# Nanobody variants against a Holdemania DUF1934 protein

The nanobody covers a surface of β-strands and adjoining loops on a DUF1934 domain-containing protein from Holdemania. This surface is rich in hydrophobic side chains, with acidic and basic residues among them. All structures and outcomes described here are computed, so they are predictions about binding and not measurements.

Target sequence: MISKPKQVRVVRTDLNTGQTECLCECACEVAGGNQLFYTETGPDRCPVRVEIQSQSITIQRQGEAVTTMFLVLHQRSVSRIQTEFGVFEIGNLTTLLEQTEDCWRVAYEIGEPGQPSDRFQIEWFFKEAEA

Starting nanobody: EVQVVESGGGLVQPGGSLRLSCAASGFPSGTIIGLMAWYRQAPGNQHERVAIIDRSGMRLYRDSVKGRFTISRDNAKNTGYLQMNSLKSEDTAVYYCATATKVFGRGYLTDDYWGQGTQVTVSS

Here is the predicted structure of the unmutated complex.
Amino acid sequence: MISKPKQVRVVRTDLNTGQTECLCECACEVAGGNQLFYTETGPDRCPVRVEIQSQSITIQRQGEAVTTMFLVLHQRSVSRIQTEFGVFEIGNLTTLLEQTEDCWRVAYEIGEPGQPSDRFQIEWFFKEAEA
Amino acid sequence: EVQVVESGGGLVQPGGSLRLSCAASGFPSGTIIGLMAWYRQAPGNQHERVAIIDRSGMRLYRDSVKGRFTISRDNAKNTGYLQMNSLKSEDTAVYYCATATKVFGRGYLTDDYWGQGTQVTVSS
Repeated sequence: MISKPKQVRVVRTDLNTGQTECLCECACEVAGGNQLFYTETGPDRCPVRVEIQSQSITIQRQGEAVTTMFLVLHQRSVSRIQTEFGVFEIGNLTTLLEQTEDCWRVAYEIGEPGQPSDRFQIEWFFKEAEA
Repeated sequence: EVQVVESGGGLVQPGGSLRLSCAASGFPSGTIIGLMAWYRQAPGNQHERVAIIDRSGMRLYRDSVKGRFTISRDNAKNTGYLQMNSLKSEDTAVYYCATATKVFGRGYLTDDYWGQGTQVTVSS
């Protein structure tokens, strides 16, 4: 069975300000119903791998620094920024995780308890590629 | 709009010291600067990261500057600093401050803002 080509539109919303940005719109591959692979368009052309499960999502981006977000619904968890000098570990709290056939969605907060935090939502909107 | 401005560069002799400053302003209300970093670029080379500091004060350094450079930040002023001691000729470069408001640094679901650079020249 030949898998059909897919396209993904990736949208980030800053939940503190309401600002929404399209981060990329590009060809993608979905394997096993829960693994997403795409290369961001633009000068850096960074490979991205996303794995979604019922209670968690992992987002790995291979840019100048390798970043791995590990987000577990309703839990604090640790995401990593791997640099040539070592690894930053960044705490996050995941507040929403949803998966439908057409959309994967995660909302999370970045920061330490008791301090102001960045709040974001990332959405992956899928459609079959145009002919 | 958002501005990142470096200052404090200059000409020094080997073994000397300089303190660079990075002033970041113009962010929307409620913006949190999650990471500040210093980069440098010598003529003909690619830029290289020198030091990174997160909001909590955790610091990472390039091996060649460990023990000589200290990155710091004042979160109330949205200002970062790079104290450079025991300067060597190989430290000669334009130094850039970069800020990431969305934590995961340059290019991962965050915006990076860069200043115009400040020249550091170490020569006898």

Numbering is sequential along each chain and follows no antibody scheme. In the starting design, CDR2 and framework residues R49 and R62 cover the target's T83–F88 segment. In CDR3, F104 rests on the target's strands, while I32 of CDR1 meets the target's P116–D118 stretch. Each mutant is made from the current lead, initially the starting design, and compared with it. Mutations always refer to the binder.

## CDR2 at the target's aromatic patch

The first mutant combines I52Y and T110D. Binder I52 lies against target T83, F85 and F88, whereas T110 has no lasting partner. The mutant ranks about level with the current lead and is not kept. Y52 retains the packing and adds a hydrogen bond to target E84. D110 forms a salt bridge with target R61 but also approaches target D44, and that repulsion may offset the new polar contacts.

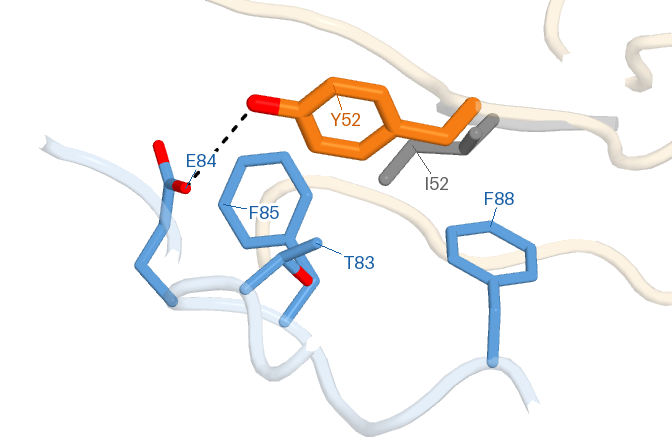
I52Y beside target T83, E84, F85 and F88, with the old side chain in gray, the new one in orange and target residues in blue. Here and below, any dashes link polar atoms that lie close in one sampled model; the text follows the consensus of the predictions, so the two can differ.

I52F replaces the same isoleucine and comes with R55K, at an arginine that only grazes target P116. This pair ranks worse, and the complex cannot be modelled reliably. Because the similarly sized tyrosine is tolerated at position 52, ring bulk alone is an unlikely cause. The missing hydroxyl or the loss of the arginine could be responsible.

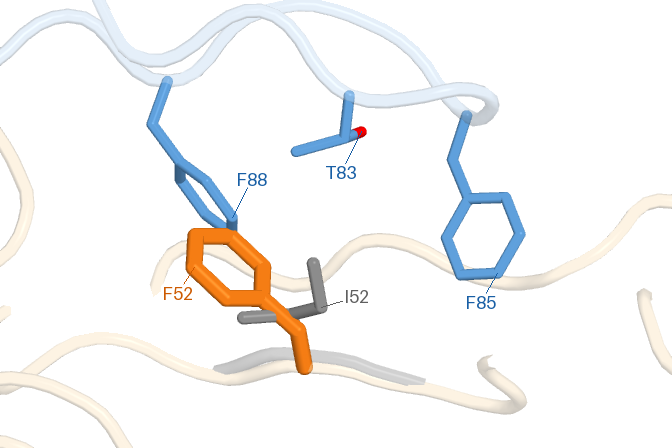
I52F laid onto the earlier design's pose, with target T83, F85 and F88.

## CDR3 on the strand surface

V103H and Y108D alter two peripheral contacts: binder V103 brushes target I81, I90 and I110, and binder Y108 just reaches target R61. The calculation disfavors the mutant and gives it no dependable placement. A polar histidine may be a poor match for a cluster of isoleucines, although the new aspartate could also contribute.

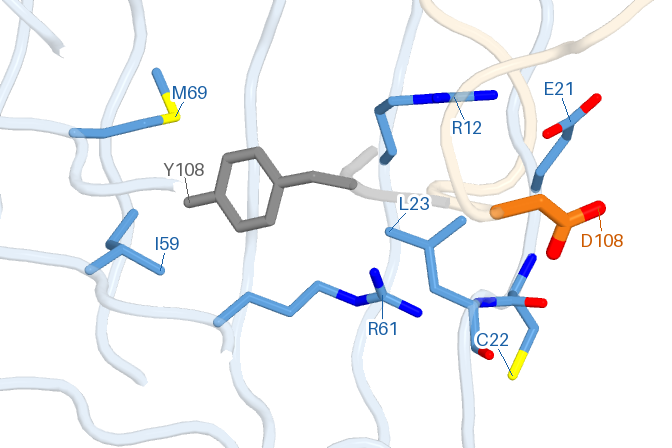
Y108D laid onto the earlier design's pose, near target R12, E21, L23, R61 and M69.

K102F and V103W put aromatic rings in place of a lysine that rests on target F120 and the valine beside the target's isoleucines. Predicted affinity is lower, and no trustworthy pose emerges. Added hydrophobic surface is apparently not enough here, perhaps because adjacent large rings do not fit between the loop and the strands.

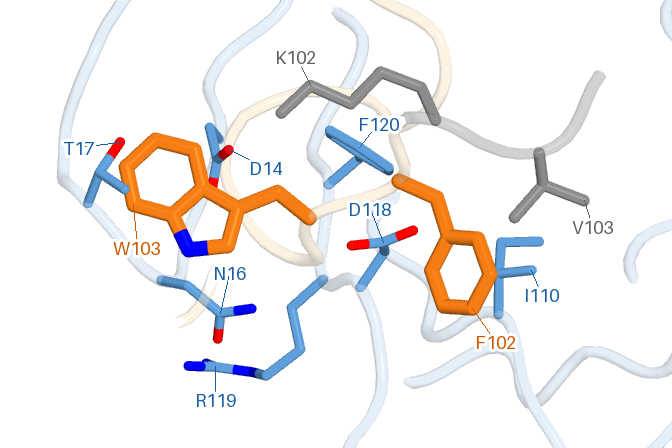
K102F and V103W laid onto the earlier design's pose, with target D14, I110, D118 and F120.

F104D is paired with L109I. Binder F104 contacts target T67, M69, S79, I81, I90 and I110, while L109 makes no consistent contact. The mutant ranks worse and has no well-defined position on the target. The likelier cause is F104D, which would exchange broad nonpolar packing for a charge that is costly to bury, though the two mutations are not tested separately.

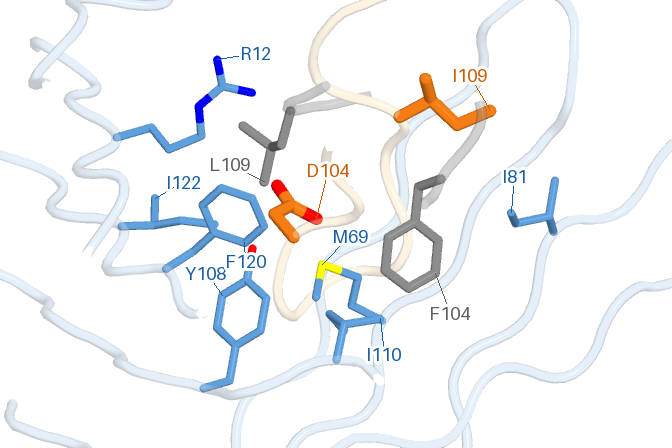
F104D and L109I laid onto the earlier design's pose, with target M69, I81, Y108, I110 and F120.

## CDR1 and the neighboring loops

G34Q adds a side chain where the binder has no steady contact, and Y108G removes the ring that skims target R61. The mutant ranks better and becomes the current lead, carrying both mutations forward. Q34 forms a hydrogen bond with target D118, while G108 has no persistent partner. The amide plausibly secures CDR1 against this acidic residue, and glycine may let CDR3 settle more easily.

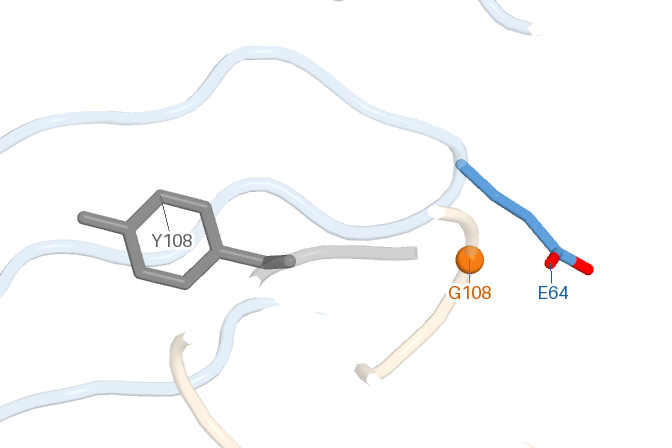
Y108G near target E64, with the old binder laid onto the new pose.

I52Y is next combined with G105Y. In the current lead, I52 sits on target T83, F85 and F88, and G105 makes a backbone hydrogen bond to target R61. Predicted affinity is essentially unchanged, so neither mutation is retained. Y52 keeps the same packing partners, and Y105 lies against target L23, I59, R61 and I122. The added packing may merely compensate for the lost hydrogen bond and the flexibility of glycine.

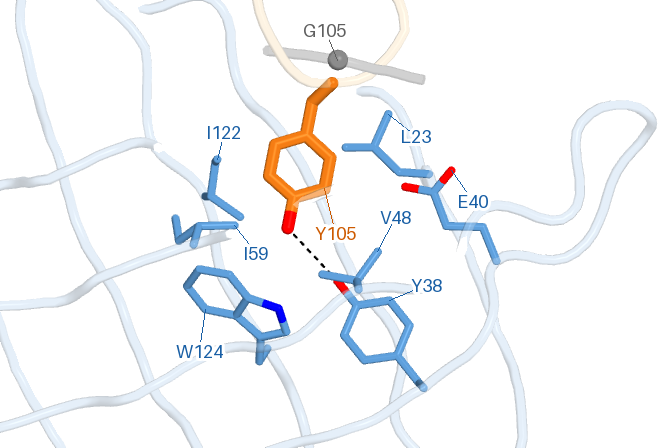
G105Y among target L23, Y38, I59, I122 and W124.

Within CDR1, I32V shortens a side chain lying along target P116, S117 and D118, and L35F enlarges one touching target F88. The calculation shows no clear preference, and the current lead stands. F35 reaches target I81 as well as F88, but V32 no longer holds a stable contact. A gain at one position may cancel a loss at the other.

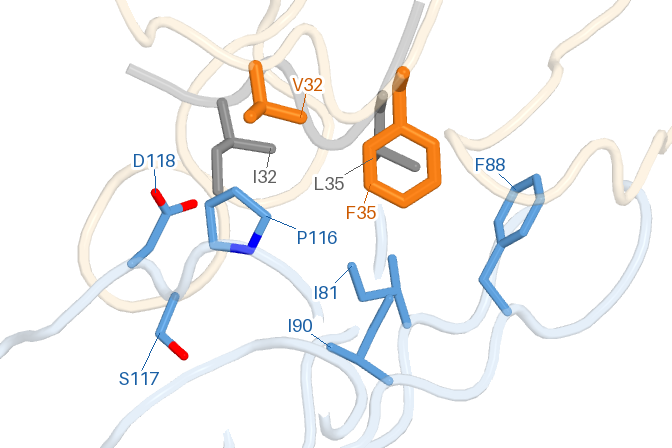
L35F and I32V with target I81, F88, I90, P116, S117 and D118.

I53F changes a CDR2 residue in marginal contact with target F88, and V103L changes a valine that now packs against target I81. The mutant ranks far worse, with no reliable structure to explain the drop. Phenylalanine might distort CDR2, or leucine might crowd the interface. Crowding would agree with the histidine and tryptophan results at position 103, although each involves a second mutation.

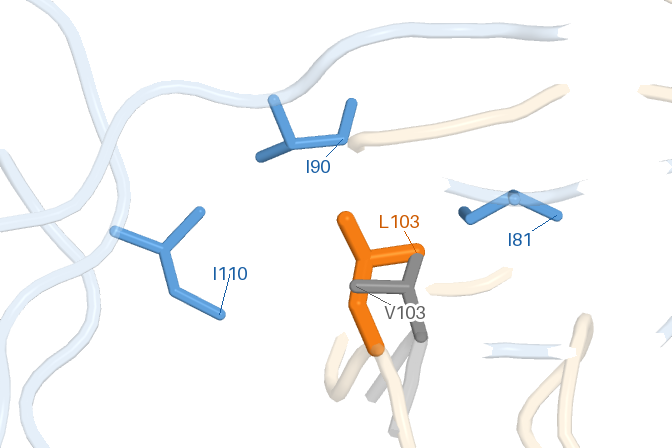
V103L beside target I81, I90 and I110.

## Around target F88

L35F is now paired with M58S, and both original side chains lean on target F88. Predicted affinity is higher, and the mutant becomes the current lead. F35 spans target I81 and F88, and the small S58 still touches F88. CDR3 also adjusts: V103 gains target I110, F104 trades target S79 and I81 for I59 and R61, and K102 loses a salt bridge to target E21. Fuller packing by F35 may pay off when binder I32 is intact, but the benefit could also come from M58S.

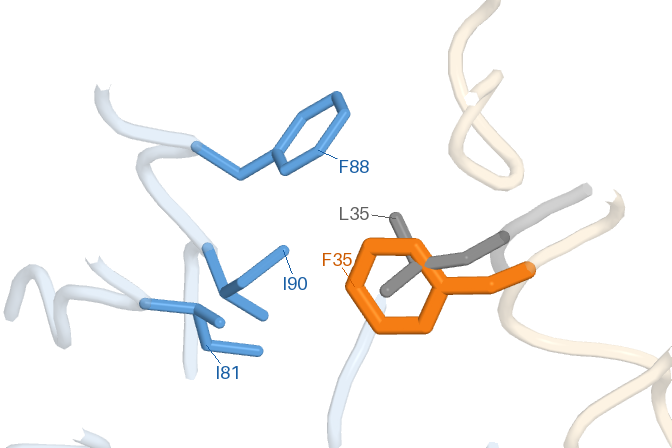
L35F beside target I81, F88 and I90.

I52M and S58L replace the isoleucine on target T83, F85 and F88 and the serine on target F88. The combination is disfavored by the calculation. Both new residues touch target F88, but M52 loses target F85. Binder F104 also gives up target I59, R61 and I122 while regaining S79. A flexible methionine may cover the aromatic patch less well than isoleucine or tyrosine, and the larger residue at position 58 may add to the cost.

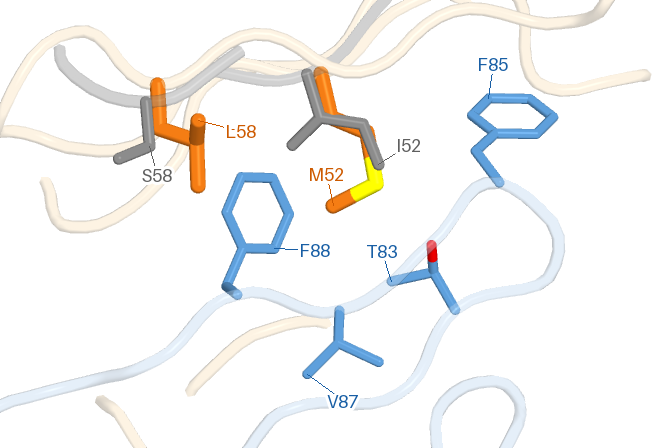
I52M and S58L with target T83, F85, V87 and F88.

## The charged rim beside CDR3

G30K and G105R introduce positive charges. Binder G30 lies at the edge of contact with target N16 and T17, and G105 has its backbone hydrogen bond to target R61. The ranking hardly moves, and the current lead is retained. K30 only brushes target N16. R105 forms a salt bridge with target E21 but also presses against target R12, so attraction and repulsion may roughly balance.

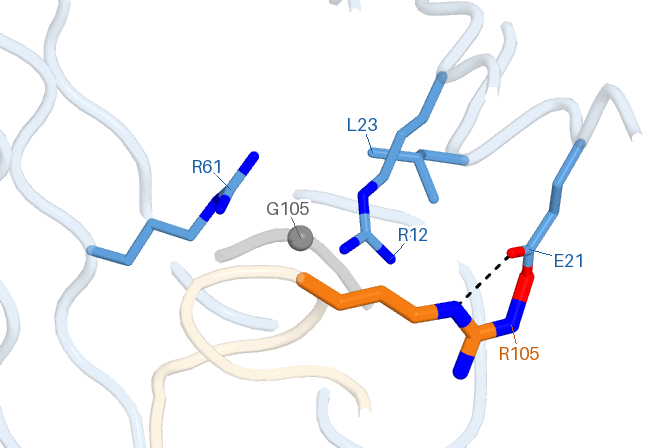
G105R among target R12, E21, L23 and R61.

R59A and R106D remove positive charges, the former from a residue glancing off target F88 and the latter from one resting on target L23. The calculation favors this mutant, which becomes the current lead. A59 has no regular partner, D106 stays on target L23, and the pose shifts. Binder F35 gains target I90, and F104 recovers target S79 and I81. Meanwhile, binder S58, K102 and V103 lose their packing with target F88, R12 and I110, respectively. Less positive charge may suit the area near target R12 and R61, although D106 forms no salt bridge and neither mutation is isolated.

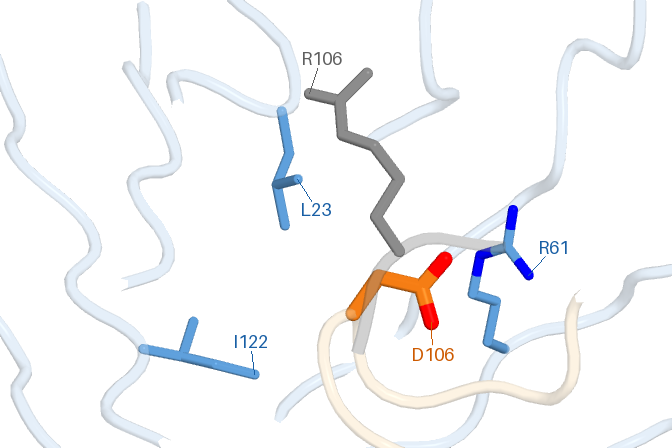
R106D with target L23, R61 and I122, the old binder laid onto the new pose.

## Along the target's I81–I90 segment

A59I enlarges a residue without steady contacts, and L60E replaces a leucine that runs along target F85, G86, V87 and F88. Predicted affinity is far lower, and the binder cannot be placed with confidence. Glutamate probably sacrifices nonpolar packing while bringing a negative charge toward the loop that carries target E84.

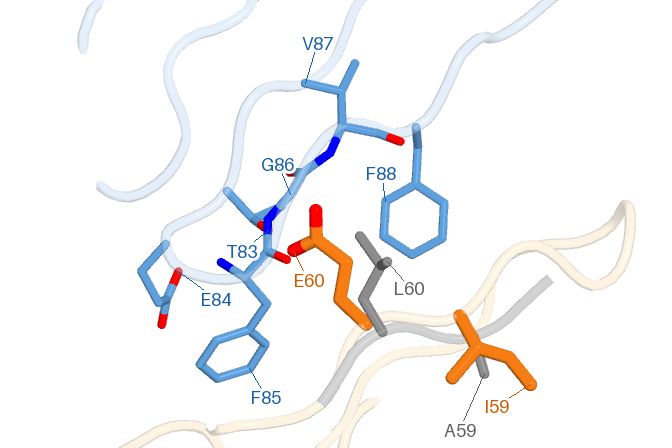
L60E and A59I laid onto the earlier design's pose, with target T83 through F88.

L60T alters the same leucine, together with G107E at a glycine that makes a backbone hydrogen bond to target T67. The mutant is strongly disfavored, and its pose is uncertain. Threonine, like glutamate, is more polar than leucine and may cover the target's phenylalanines poorly. A side chain at position 107 could also disturb the CDR3 backbone.

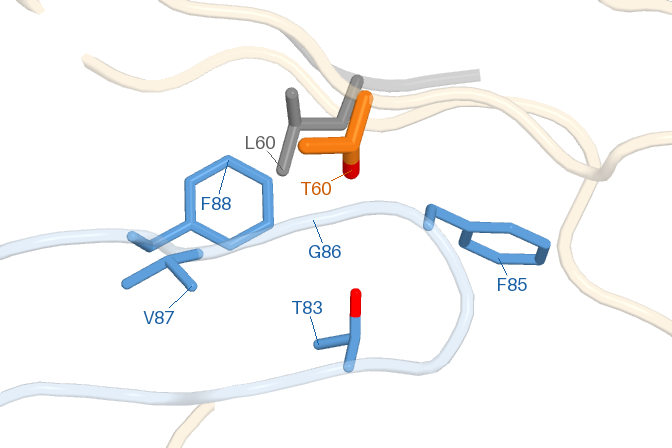
L60T beside target T83, F85, G86, V87 and F88.

F35S and D54S substitute serine for the ring on target I81, F88 and I90 and for the aspartate against target F88. This mutant ranks far worse and yields no credible arrangement of the complex. Serine at position 35 would probably leave a gap that leucine or phenylalanine fills, though D54S may share responsibility.

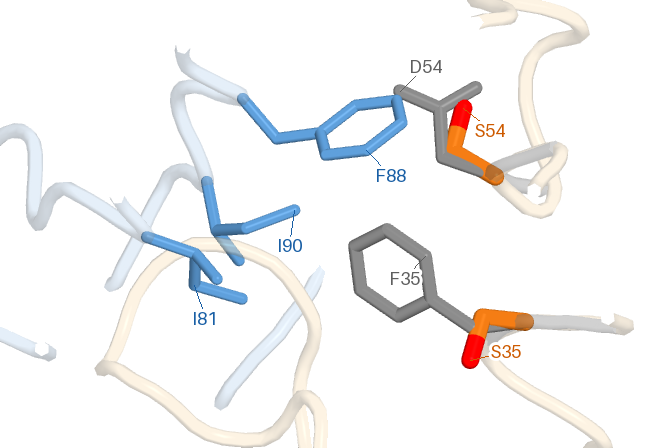
F35S and D54S laid onto the earlier design's pose, with target I81, F88 and I90.

## The interface as a whole

The best design in the series carries G34Q, L35F, M58S, R59A, R106D and Y108G. It ranks far better than the starting design, and its interface is predicted with confidence.

Final nanobody: EVQVVESGGGLVQPGGSLRLSCAASGFPSGTIIQFMAWYRQAPGNQHERVAIIDRSGSALYRDSVKGRFTISRDNAKNTGYLQMNSLKSEDTAVYYCATATKVFGDGGLTDDYWGQGTQVTVSS

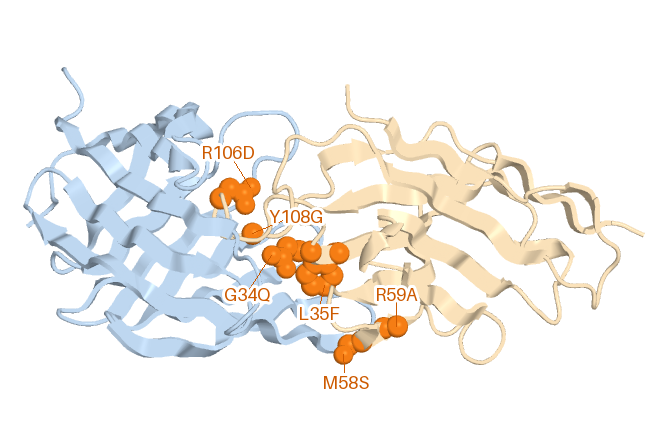
The whole final complex, with the target in pale blue, the binder in pale orange and side chains that differ from the start as orange spheres.

The predictions favor a binder that covers two adjoining hydrophobic areas, although every mutant is a pair and preferences at single positions remain inferences. Around target F85 and F88, they favor phenylalanine at binder position 35, isoleucine at 52 (with tyrosine tolerated) and leucine at 60. On the strands around target M69, I81, I90 and I110, they favor an aromatic residue at binder position 104 beside a compact valine at 103.

At the edges, the favored binder keeps I32 along target P116–D118, offers Q34 as a hydrogen-bond partner for target D118, and pairs R49 with target E84. It also retains G107, with its backbone hydrogen bond to target T67, and has small residues at 58, 59 and 108 and an aspartate at 106.

The calculations argue against polar or charged replacements at binder positions 35, 60 and 104, and against larger side chains at 103. Extra salt bridges bring no predicted gain where the new charge also lands beside a like charge on the target.